Side-chain changes in a minibinder against a Cytophagales FkbM methyltransferase domain protein

The binder covered a surface of strands, loops and short stretches of helix on the target, a methyltransferase FkbM domain-containing protein from Cytophagales. Much of that surface was aromatic or aliphatic, with exposed backbone groups among the side chains and a lysine-bearing helix along one edge. All structures and effects on binding described here were computed, and none was measured.

Target sequence: MVLENLEFKILKKLRLLNLFNVSKKISYARHKINIPVVGGLGYPNLYLKPNWLYILVDELFVSDGQTFIDVGANIGQTLISVKTAGKQINYIGFEPAVSCCYYLKELIKVNNFQNCHIYNFALSNKLGQIFLERNNDADPTASIVEELRPQFFRLRDPIIAINLDVLELDASINCVKIDIEGAELEALRGMENLIRKNRPYIICEVLDSFSDEVFEFTQKRASEVCSFLKALDYSIIQLVQDETTERIISFHKIDTITLIQWNKKSLQLNDYIFFPSIKIEMMTDILTKLSK

Starting binder sequence: MSEEEKLKEEIKELLKEFFSNIPFSEDEIDLLADNYMFLSKNASEKVKDFVFVPQIAQFAYLRGKSKEEIEELAQKVFEAIES

Here is the predicted structure of the unmutated complex.
């Protein structure tokens, strides 16, 4: 109830404010980017500024032709960060929401972004039709976070899932970003062979718990993500962002993710980078440079 | 036009013709074609069929079709793919 009411109010307001489909140009780093707003979708992109992800991607991609996989492409904020980086990066976005897929294809078209593909699949360890399930009993703090979450289908809508490991992707996969609010473990288990073969950087948002009732469950799942990747010889760094600039201001090498009850500071603390342990010195050097 | 772009346009025309009794929009056809090309390039025929048929039904569901209409569509798509 609270989630639907807040999300519904935001969508109605954005739609009323943007009665016409428009495309407006913004400055983004050294680029001018056309931002479509279609029935209110994409409105937050009008205020998009380069943040930690833009800068990090620019450091992690050292040659042209490497691939960035975006799990949960949403309205394309990650896509913009990737396609405006200094290298020619092949972008593959997976997004189960059809309305977001249409928006993303318009965003690509109006900017003439090259080597940029959007596929209407959820990533999971399952294959075929599944149903998106959500907890409807959100606490008051969860409703604030879900207000910012761009979900454009009903909770019980069917979605189509794929398991990346049943595919034979012919790509040099350098980075995978996962921001799918609770299904991270399934997505990672479905790409174990991809991770073994490609050894990508893995950027993952892992949310703090929104209620006492789900805390132990949420913590257990976060611990399983860490254990899964550590068994693949991955190390973990928690990123700490500035609230205003969204730049990296510090970072912590950790052995596991320990959740707290969600609060507004969680927005600056819930992003993690996993990387092959052999790269710890290189990653530390990069993050030390970016923390200035 | 790249070979991949030419192939996509051929697939879009086949989808329009093959499903002419199902009034998919141009955006739906474009997205379905992209999904089909991805699966064709990267998946076995069995995986492609198992994923793509339900995806067509998903698009019909999102258009507000009834359960009966969705079942009828899925059957027609299944028969069409096997022909």
């Amino acid at each position: 109830m609270v989630l639907e009411n807040l999300e519904f109010k935001i969508l109605k307001k954005l739609r009323l404010l943007n009665l016409f489909n428009v495309s407006k140009k913004i400055s983004y780093a050294r680029h001018k980017i056309n931002i479509p707003v279609v029935g209110g979708l994409g409105y937050p992109n009008l205020y998009l500024k380069p943040n930690w992800l833009y800068i990090l991607v620019d450091e992690l991609f050292v040659s042209d032709g490497q691939t960035f996989i975006d799990v949960g492409a949403n309205i394309g904020q990650t896509l913009i960060s990737v396609k405006t980086a200094g290298k020619q990066i092949n972008y593959i976005g997976f997004e189960p929401a059809v309305s977001c897929c249409y928006y993303l294809k318009e965003l690509i078209k109006v900017n003439n972004f090259q080597n940029c593909h959007i596929y209407n699949f959820a990533l999971s360890n399952k294959l075929g039709q599944i149903f998106l399930e959500r907890n409807n009993d959100a606490d008051p703090t969860a409703s604030i976070v879900e207000e910012l979450r761009p979900q454009f289908f009903r909770l019980r809508d069917p979605i189509i899932a794929i398991n990346l490991d049943v595919l034979e992707l012919d790509a040099s996969i350098n980075c995978v970003k996962i921001d799918i609010e609770g299904a991270e473990l399934e997505a990672l288990r479905g790409m174990e062979n991809l991770i073994r073969k490609n050894r990508p950087y893995i950027i993952c948002e892992v949310l703090d718990s929104f209620s006492d009732e789900v805390f132990e469950f949420t913590q257990k799942r976060a611990s399983e993500v860490c254990s899964f990747l550590k068994a693949l010889d991955y190390s973990i760094i928690q990123l700490v962002q500035d609230e205003t600039t969204e730049r990296i201001i510090s970072f912590h090498k950790i052995d596991t993710i320990t959740l707290i009850q969600w609060n507004k500071k969680s927005l600056q603390l819930n992003d993690y980078i996993f990387f092959p342990s052999i790269k710890i010195e290189m990653m530390t050097d990069i993050l030390t440079k970016l923390s200035k | 036009m790249s070979e991949e772009e030419k192939l996509k346009e051929e697939i879009k025309e086949l989808l329009k013709e093959f499903f002419s009794n199902i009034p998919f929009s141009e955006d739906e056809i474009d997205l379905l074609a992209d999904n089909y090309m991805f699966l064709s390039k990267n998946a076995s025929e069995k995986v492609k069929d198992f994923v793509f048929v339900p995806q067509i039904a998903q698009f019909a569901y999102l258009r507000g079709k009834s359960k009966e209409e969705i079942e009828e569509l899925a059957q027609k798509v299944f028969e069409a793919i096997e022909s």

The 83-residue binder met the target mainly through its second and third helices. Helix 2 ran from the target's C101, Y102 and K105, past N120 and F121, to L167 and L169. Helix 3 lay across the target's L127, F121, I162 and I160 and ended near P158 and V98. Each mutant carried one change to the binder and was compared with the template, meaning the best design up to that point.

1. The L39K mutant, modelled in complex with the target, was seemingly a far weaker binder than the template. In helix 2, the binder's L39 had rested against the ring of target F121, whereas the lysine mutant could not be placed on the target with confidence. A charged amino group is costly to shield from water, which probably made it a poor substitute beside this aromatic side chain. The starting design remained the template.

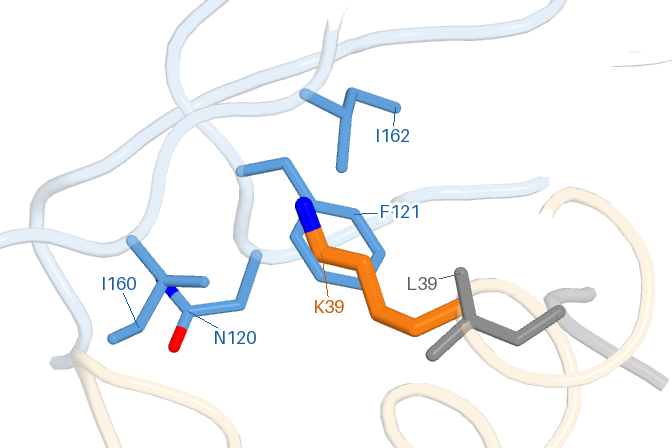
L39K laid onto the earlier design's pose, with the old side chain in gray, the new one in orange and target residues N120, F121, I160 and I162 in blue. Dashes in these pictures mark polar contacts in a single prediction; the text goes by what most predictions agree on, which may be fewer bonds.

2. The L62T mutant's predicted affinity stayed about level with that of the template. The binder's L62, in helix 3, had only grazed target V98, and the shorter, more polar threonine made no lasting contact. So marginal a touch apparently contributed little. The change was not kept.

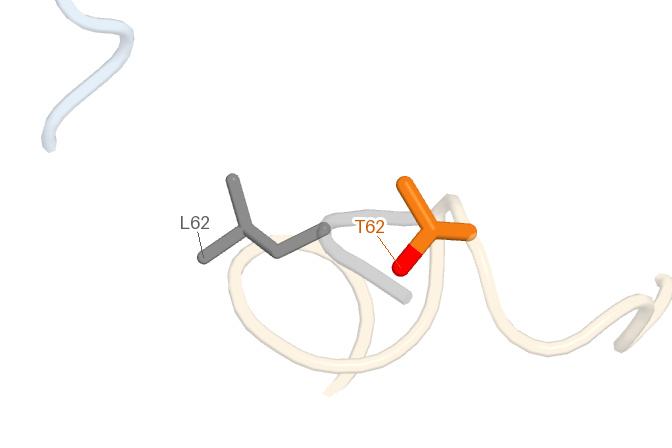
L62T, with the old binder laid onto the new pose and no target residue close enough to be drawn.

3. With F38M introduced, predicted binding was looser. The binder's F38, in helix 2, had sat in a hydrophobic hollow formed by target F94, Y119, F121, I162, L167 and L169. The methionine mutant gave no reliable pose. Methionine is also nonpolar, but its flexible, unbranched chain may have held this part of the helix less firmly. The template was unchanged.

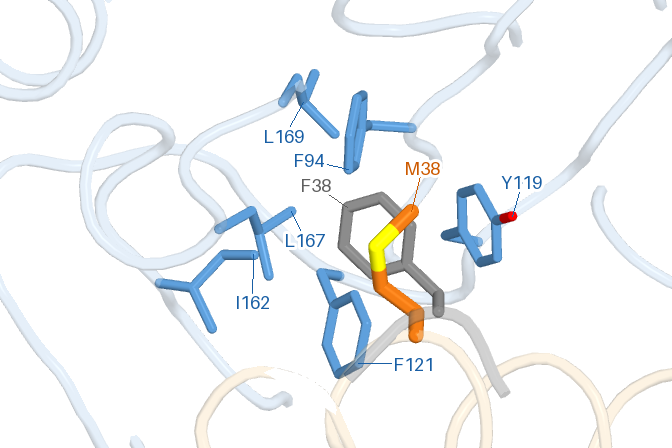
F38M with target residues F94, Y119, F121, I162, L167 and L169.

4. For N35K, computed binding to the target was far lower. The binder's N35, also in helix 2, had formed a hydrogen bond to the backbone of target N120 and lain against F121. With lysine there, the model found no convincing arrangement of the complex. The likely difficulty was fitting a long, charged side chain where the helix passed close to the target's backbone. Asparagine was retained.

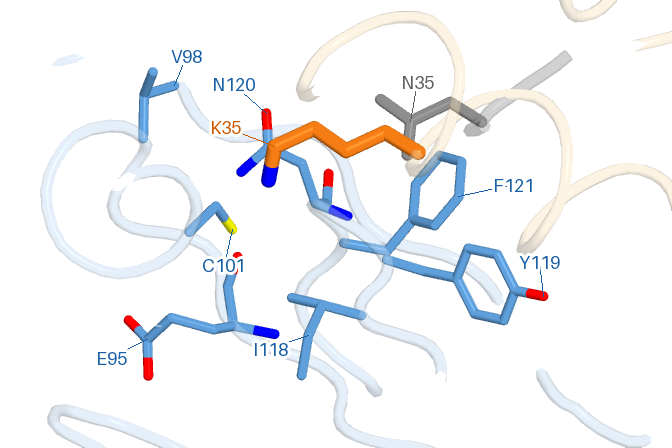
N35K laid onto the earlier design's pose, with target residues including Y119, N120 and F121.

5. In its modelled complex, the Q58D mutant appeared to be a far weaker binder. The binder's Q58, in helix 3, had leaned on I160 in a target strand, and the aspartate mutant had no dependable pose. Aspartate is shorter, is negatively charged and lacks the amide's hydrogen-bond donor, any of which could have suited this largely nonpolar strand poorly. The change was dropped.

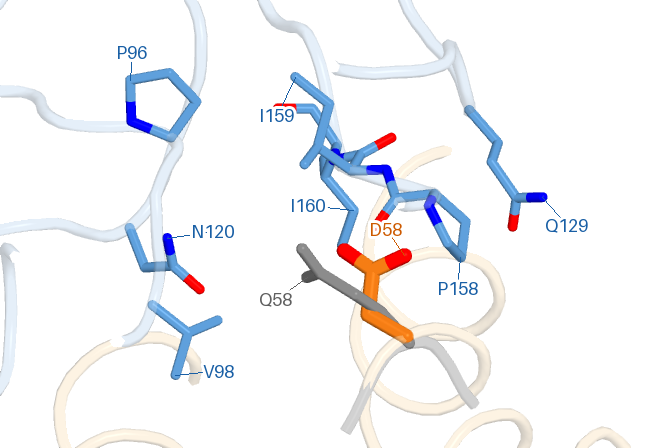
Q58D with target residues including Q129, P158, I159 and I160.

6. The D49K mutant's predicted affinity rose far above that of the template. Neither the original aspartate nor the lysine, in the binder's helix 3, made a persistent contact with the target, so the contacts did not explain the gain. Reversing the charge might have altered the stability of the helix or longer-range electrostatics, but both ideas were conjecture. D49K was carried forward as the new template.

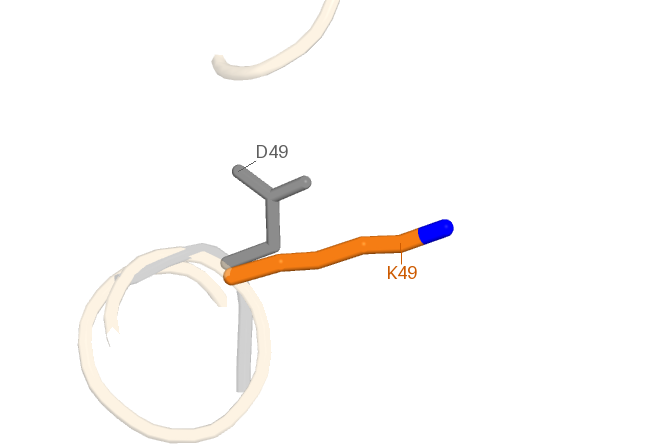
D49K, with no target residue close enough to be drawn.

7. Introducing F38L into the D49K template loosened predicted binding. The binder's leucine still reached target F94, Y119, F121 and L167, but not I162 or L169, which the phenylalanine had touched. Elsewhere, the binder's V47 lost its contact with target L127. In this background the smaller side chain seemed to give up packing with nothing to offset it, and the template kept F38.

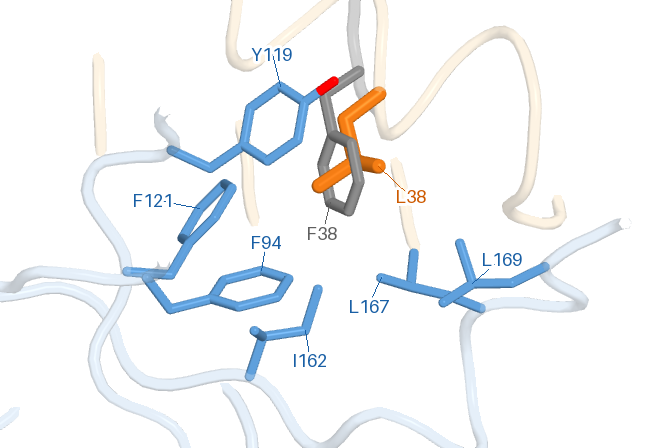
F38L in the D49K background, with target residues F94, Y119, F121, I162, L167 and L169.

8. For F50L, modelled binding to the target was about steady. The binder's F50, in helix 3, had covered L127 and G128 in a target loop, while leucine only brushed G128. That so much contact could go with so little effect suggested that the ring was dispensable. The template stayed as it was.

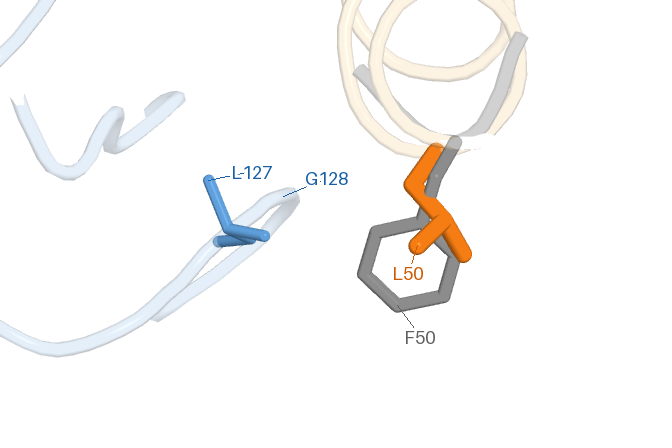
F50L with target residues L127 and G128.

9. The Q58F mutant, modelled against the target, was seemingly a much weaker binder. In the current template, the binder's Q58 formed a hydrogen bond to the backbone of target P158. Phenylalanine lay against that proline but could not supply the bond. Together with Q58D, this suggested that the position favored a neutral side chain able to donate a hydrogen bond, and that nonpolar contact was no substitute. Glutamine was retained.

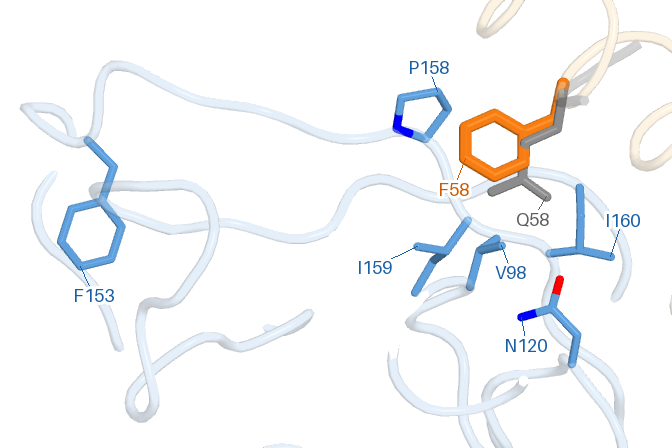
Q58F with target residues including V98, F153, P158 and I160.

10. The V51F mutant's computed affinity sank far below that of the template. The binder's V51, in helix 3, had nestled among target F121, L127 and I162, and the phenylalanine mutant could not be docked with confidence. Both side chains are hydrophobic, so size was the likely problem: a ring in a space suited to valine would hold the helix off the target. The change was not kept.

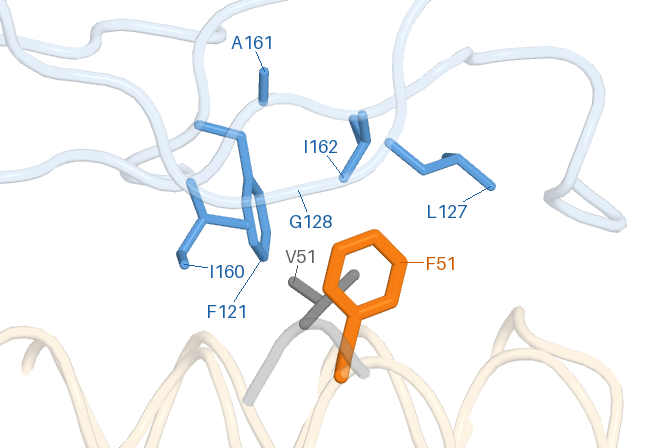
V51F with target residues including F121, L127, I160 and I162.

11. With Q55V introduced, predicted binding was far looser. The binder's Q55, a turn further along helix 3, had formed a hydrogen bond to the backbone of target N120 while lying against F121 and I160. The valine mutant produced no trustworthy pose. Valine is short and has no polar group, so it probably left the target's backbone without a partner at the center of the interface. The template was unchanged.

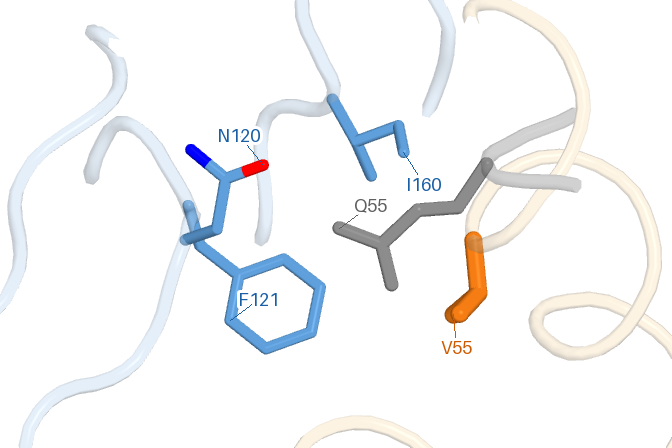
Q55V with target residues N120, F121 and I160.

12. For N35G, computed binding to the target was roughly unchanged. The binder's N35 had touched target N120 and F121 and formed a hydrogen bond to the N120 backbone, whereas glycine made only a glancing contact with F121. That bond was therefore apparently expendable, and the earlier result with N35K more likely reflected lysine's bulk or charge than the loss of asparagine. N35 stayed in the template.

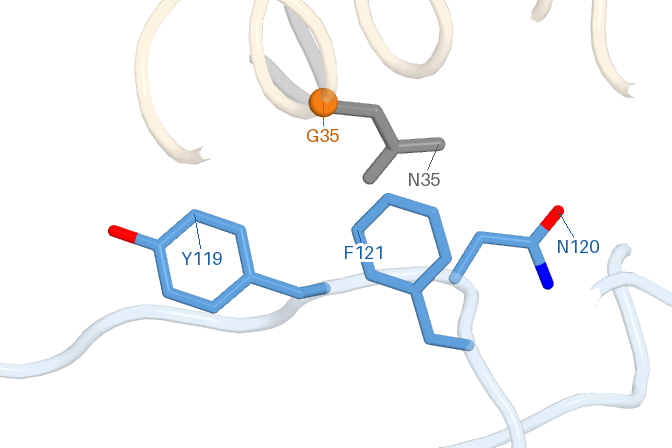
N35G with target residues Y119, N120 and F121.

13. The Q55H mutant, modelled in complex with the target, was seemingly a stronger binder. The binder's histidine preserved glutamine's hydrogen bond to the backbone of target N120 and its packing on F121 and I160, and it added a hydrogen bond to the N120 side chain. A flat ring with polar nitrogens plausibly suited a site that mixed polar and nonpolar partners. Contacts also shifted at the edge of the interface. The binder's D27 left target Y102 and formed a salt bridge with K109, though it came near the like-charged E106. The binder's L31 moved from target N120 to K105, and its K8 no longer sat near that lysine. These shifts may have shared in the gain. The template became D49K+Q55H.

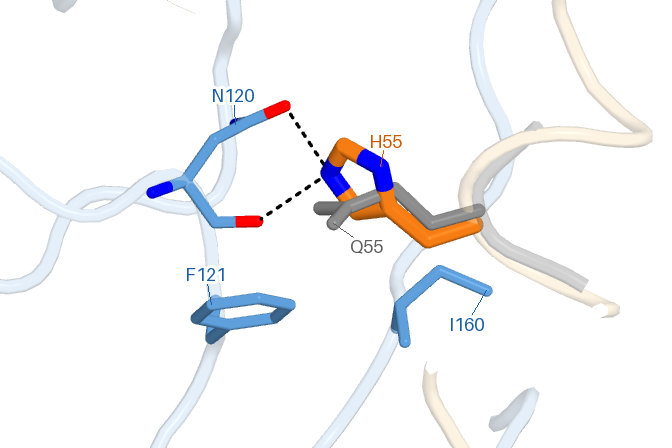
Q55H with target residues N120, F121 and I160.

14. The predicted affinity of the F38L mutant, now made on D49K+Q55H, rose above that of the template. The binder's leucine touched target Y119, F121 and L167, giving up phenylalanine's contacts with F94, I162 and L169. The binder's F50 gained contact with target L127, and its N35 lost a hydrogen bond to the backbone of target I118. These contacts did not readily account for the gain. The same change had been unfavorable in mutant 7, and the two templates differed only at position 55, so histidine may have seated the binder in a way that suited the smaller side chain. The template became F38L+D49K+Q55H.

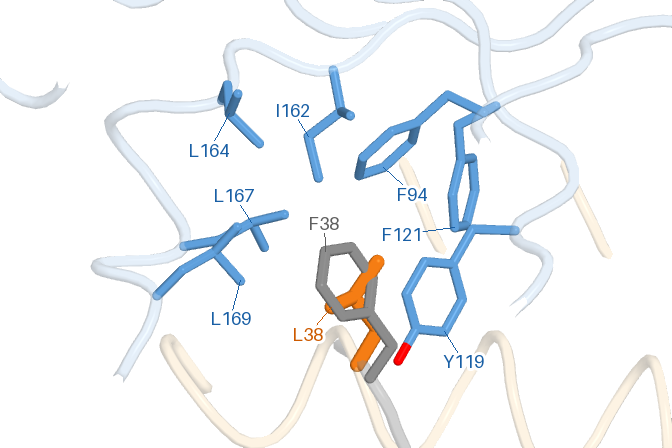
F38L in the D49K+Q55H background, with target residues including F94, Y119, F121 and L167.

15. When F50E was introduced, predicted binding held about steady. The binder's F50 had lain on target L127. With glutamate that contact disappeared and a backbone-to-backbone hydrogen bond formed with target G128, while the binder's L38 picked up target F94. As leucine had also been tolerated, position 50 was probably exposed enough to accept very different side chains. The change was not kept.

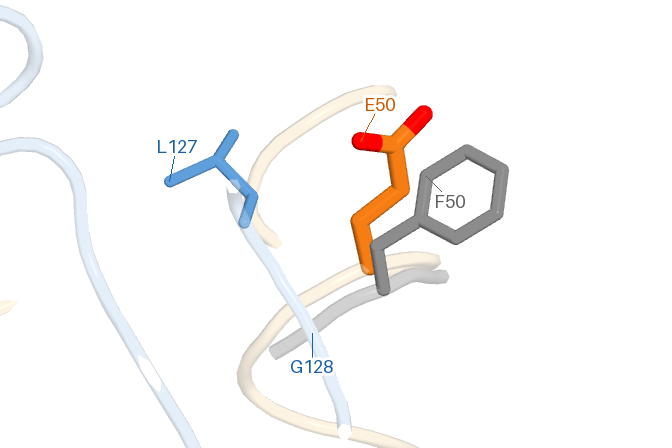
F50E with target residues L127 and G128.

16. For D27S, modelled binding to the target was about the same. In this template the binder's D27, in helix 2, sat near the like-charged target E106, whereas serine only skimmed target K105. Removing the apparent repulsion brought no clear benefit, perhaps because water screened the charges at this edge. The template kept D27.

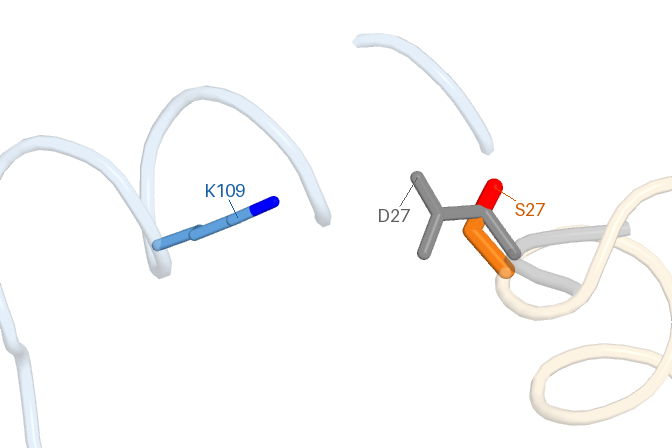
D27S with target residue K109.

The best design overall was F38L+D49K+Q55H. It was predicted to bind far better than the starting design, and its interface was modelled with confidence.

Final binder sequence: MSEEEKLKEEIKELLKEFFSNIPFSEDEIDLLADNYMLLSKNASEKVKKFVFVPHIAQFAYLRGKSKEEIEELAQKVFEAIES

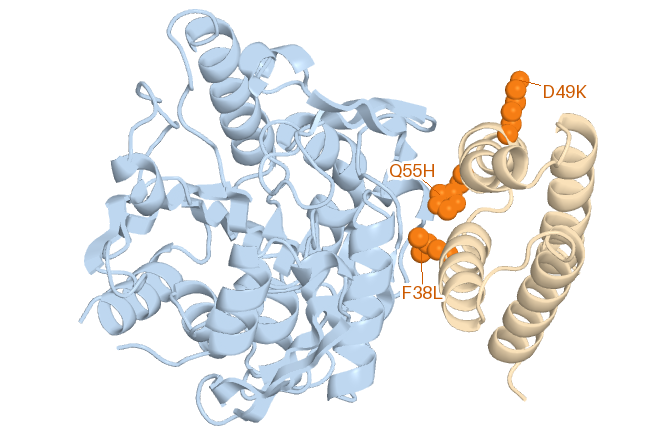
The whole final complex, with the target in pale blue, the binder in pale orange and the side chains changed by F38L+D49K+Q55H as orange spheres.

The predictions favored a binder built around the target's F121 and neighboring N120. At binder position 55 they favored a side chain that could form hydrogen bonds with N120 while lying on F121 and I160, with histidine ahead of glutamine and valine far behind. They favored a compact nonpolar residue at 51, leucine over lysine at 39, and glutamine at 58 beside the target's P158 and I160. Position 38 did best with phenylalanine when 55 was glutamine and with leucine when 55 was histidine, so the two are best judged together. Lysine at 49 gave a large predicted gain without a steady contact. The binder's D30 and D34 formed salt bridges with target K105 in both the starting and final designs, but their contribution was not tested.

Binder positions 27, 50 and 62 tolerated the changes tried, and 35 tolerated the loss of its side chain. The predictions argued against lysine at 35 or 39, a bulky ring at 51, a short nonpolar residue at 55, aspartate or phenylalanine at 58 and, in the starting background, methionine at 38.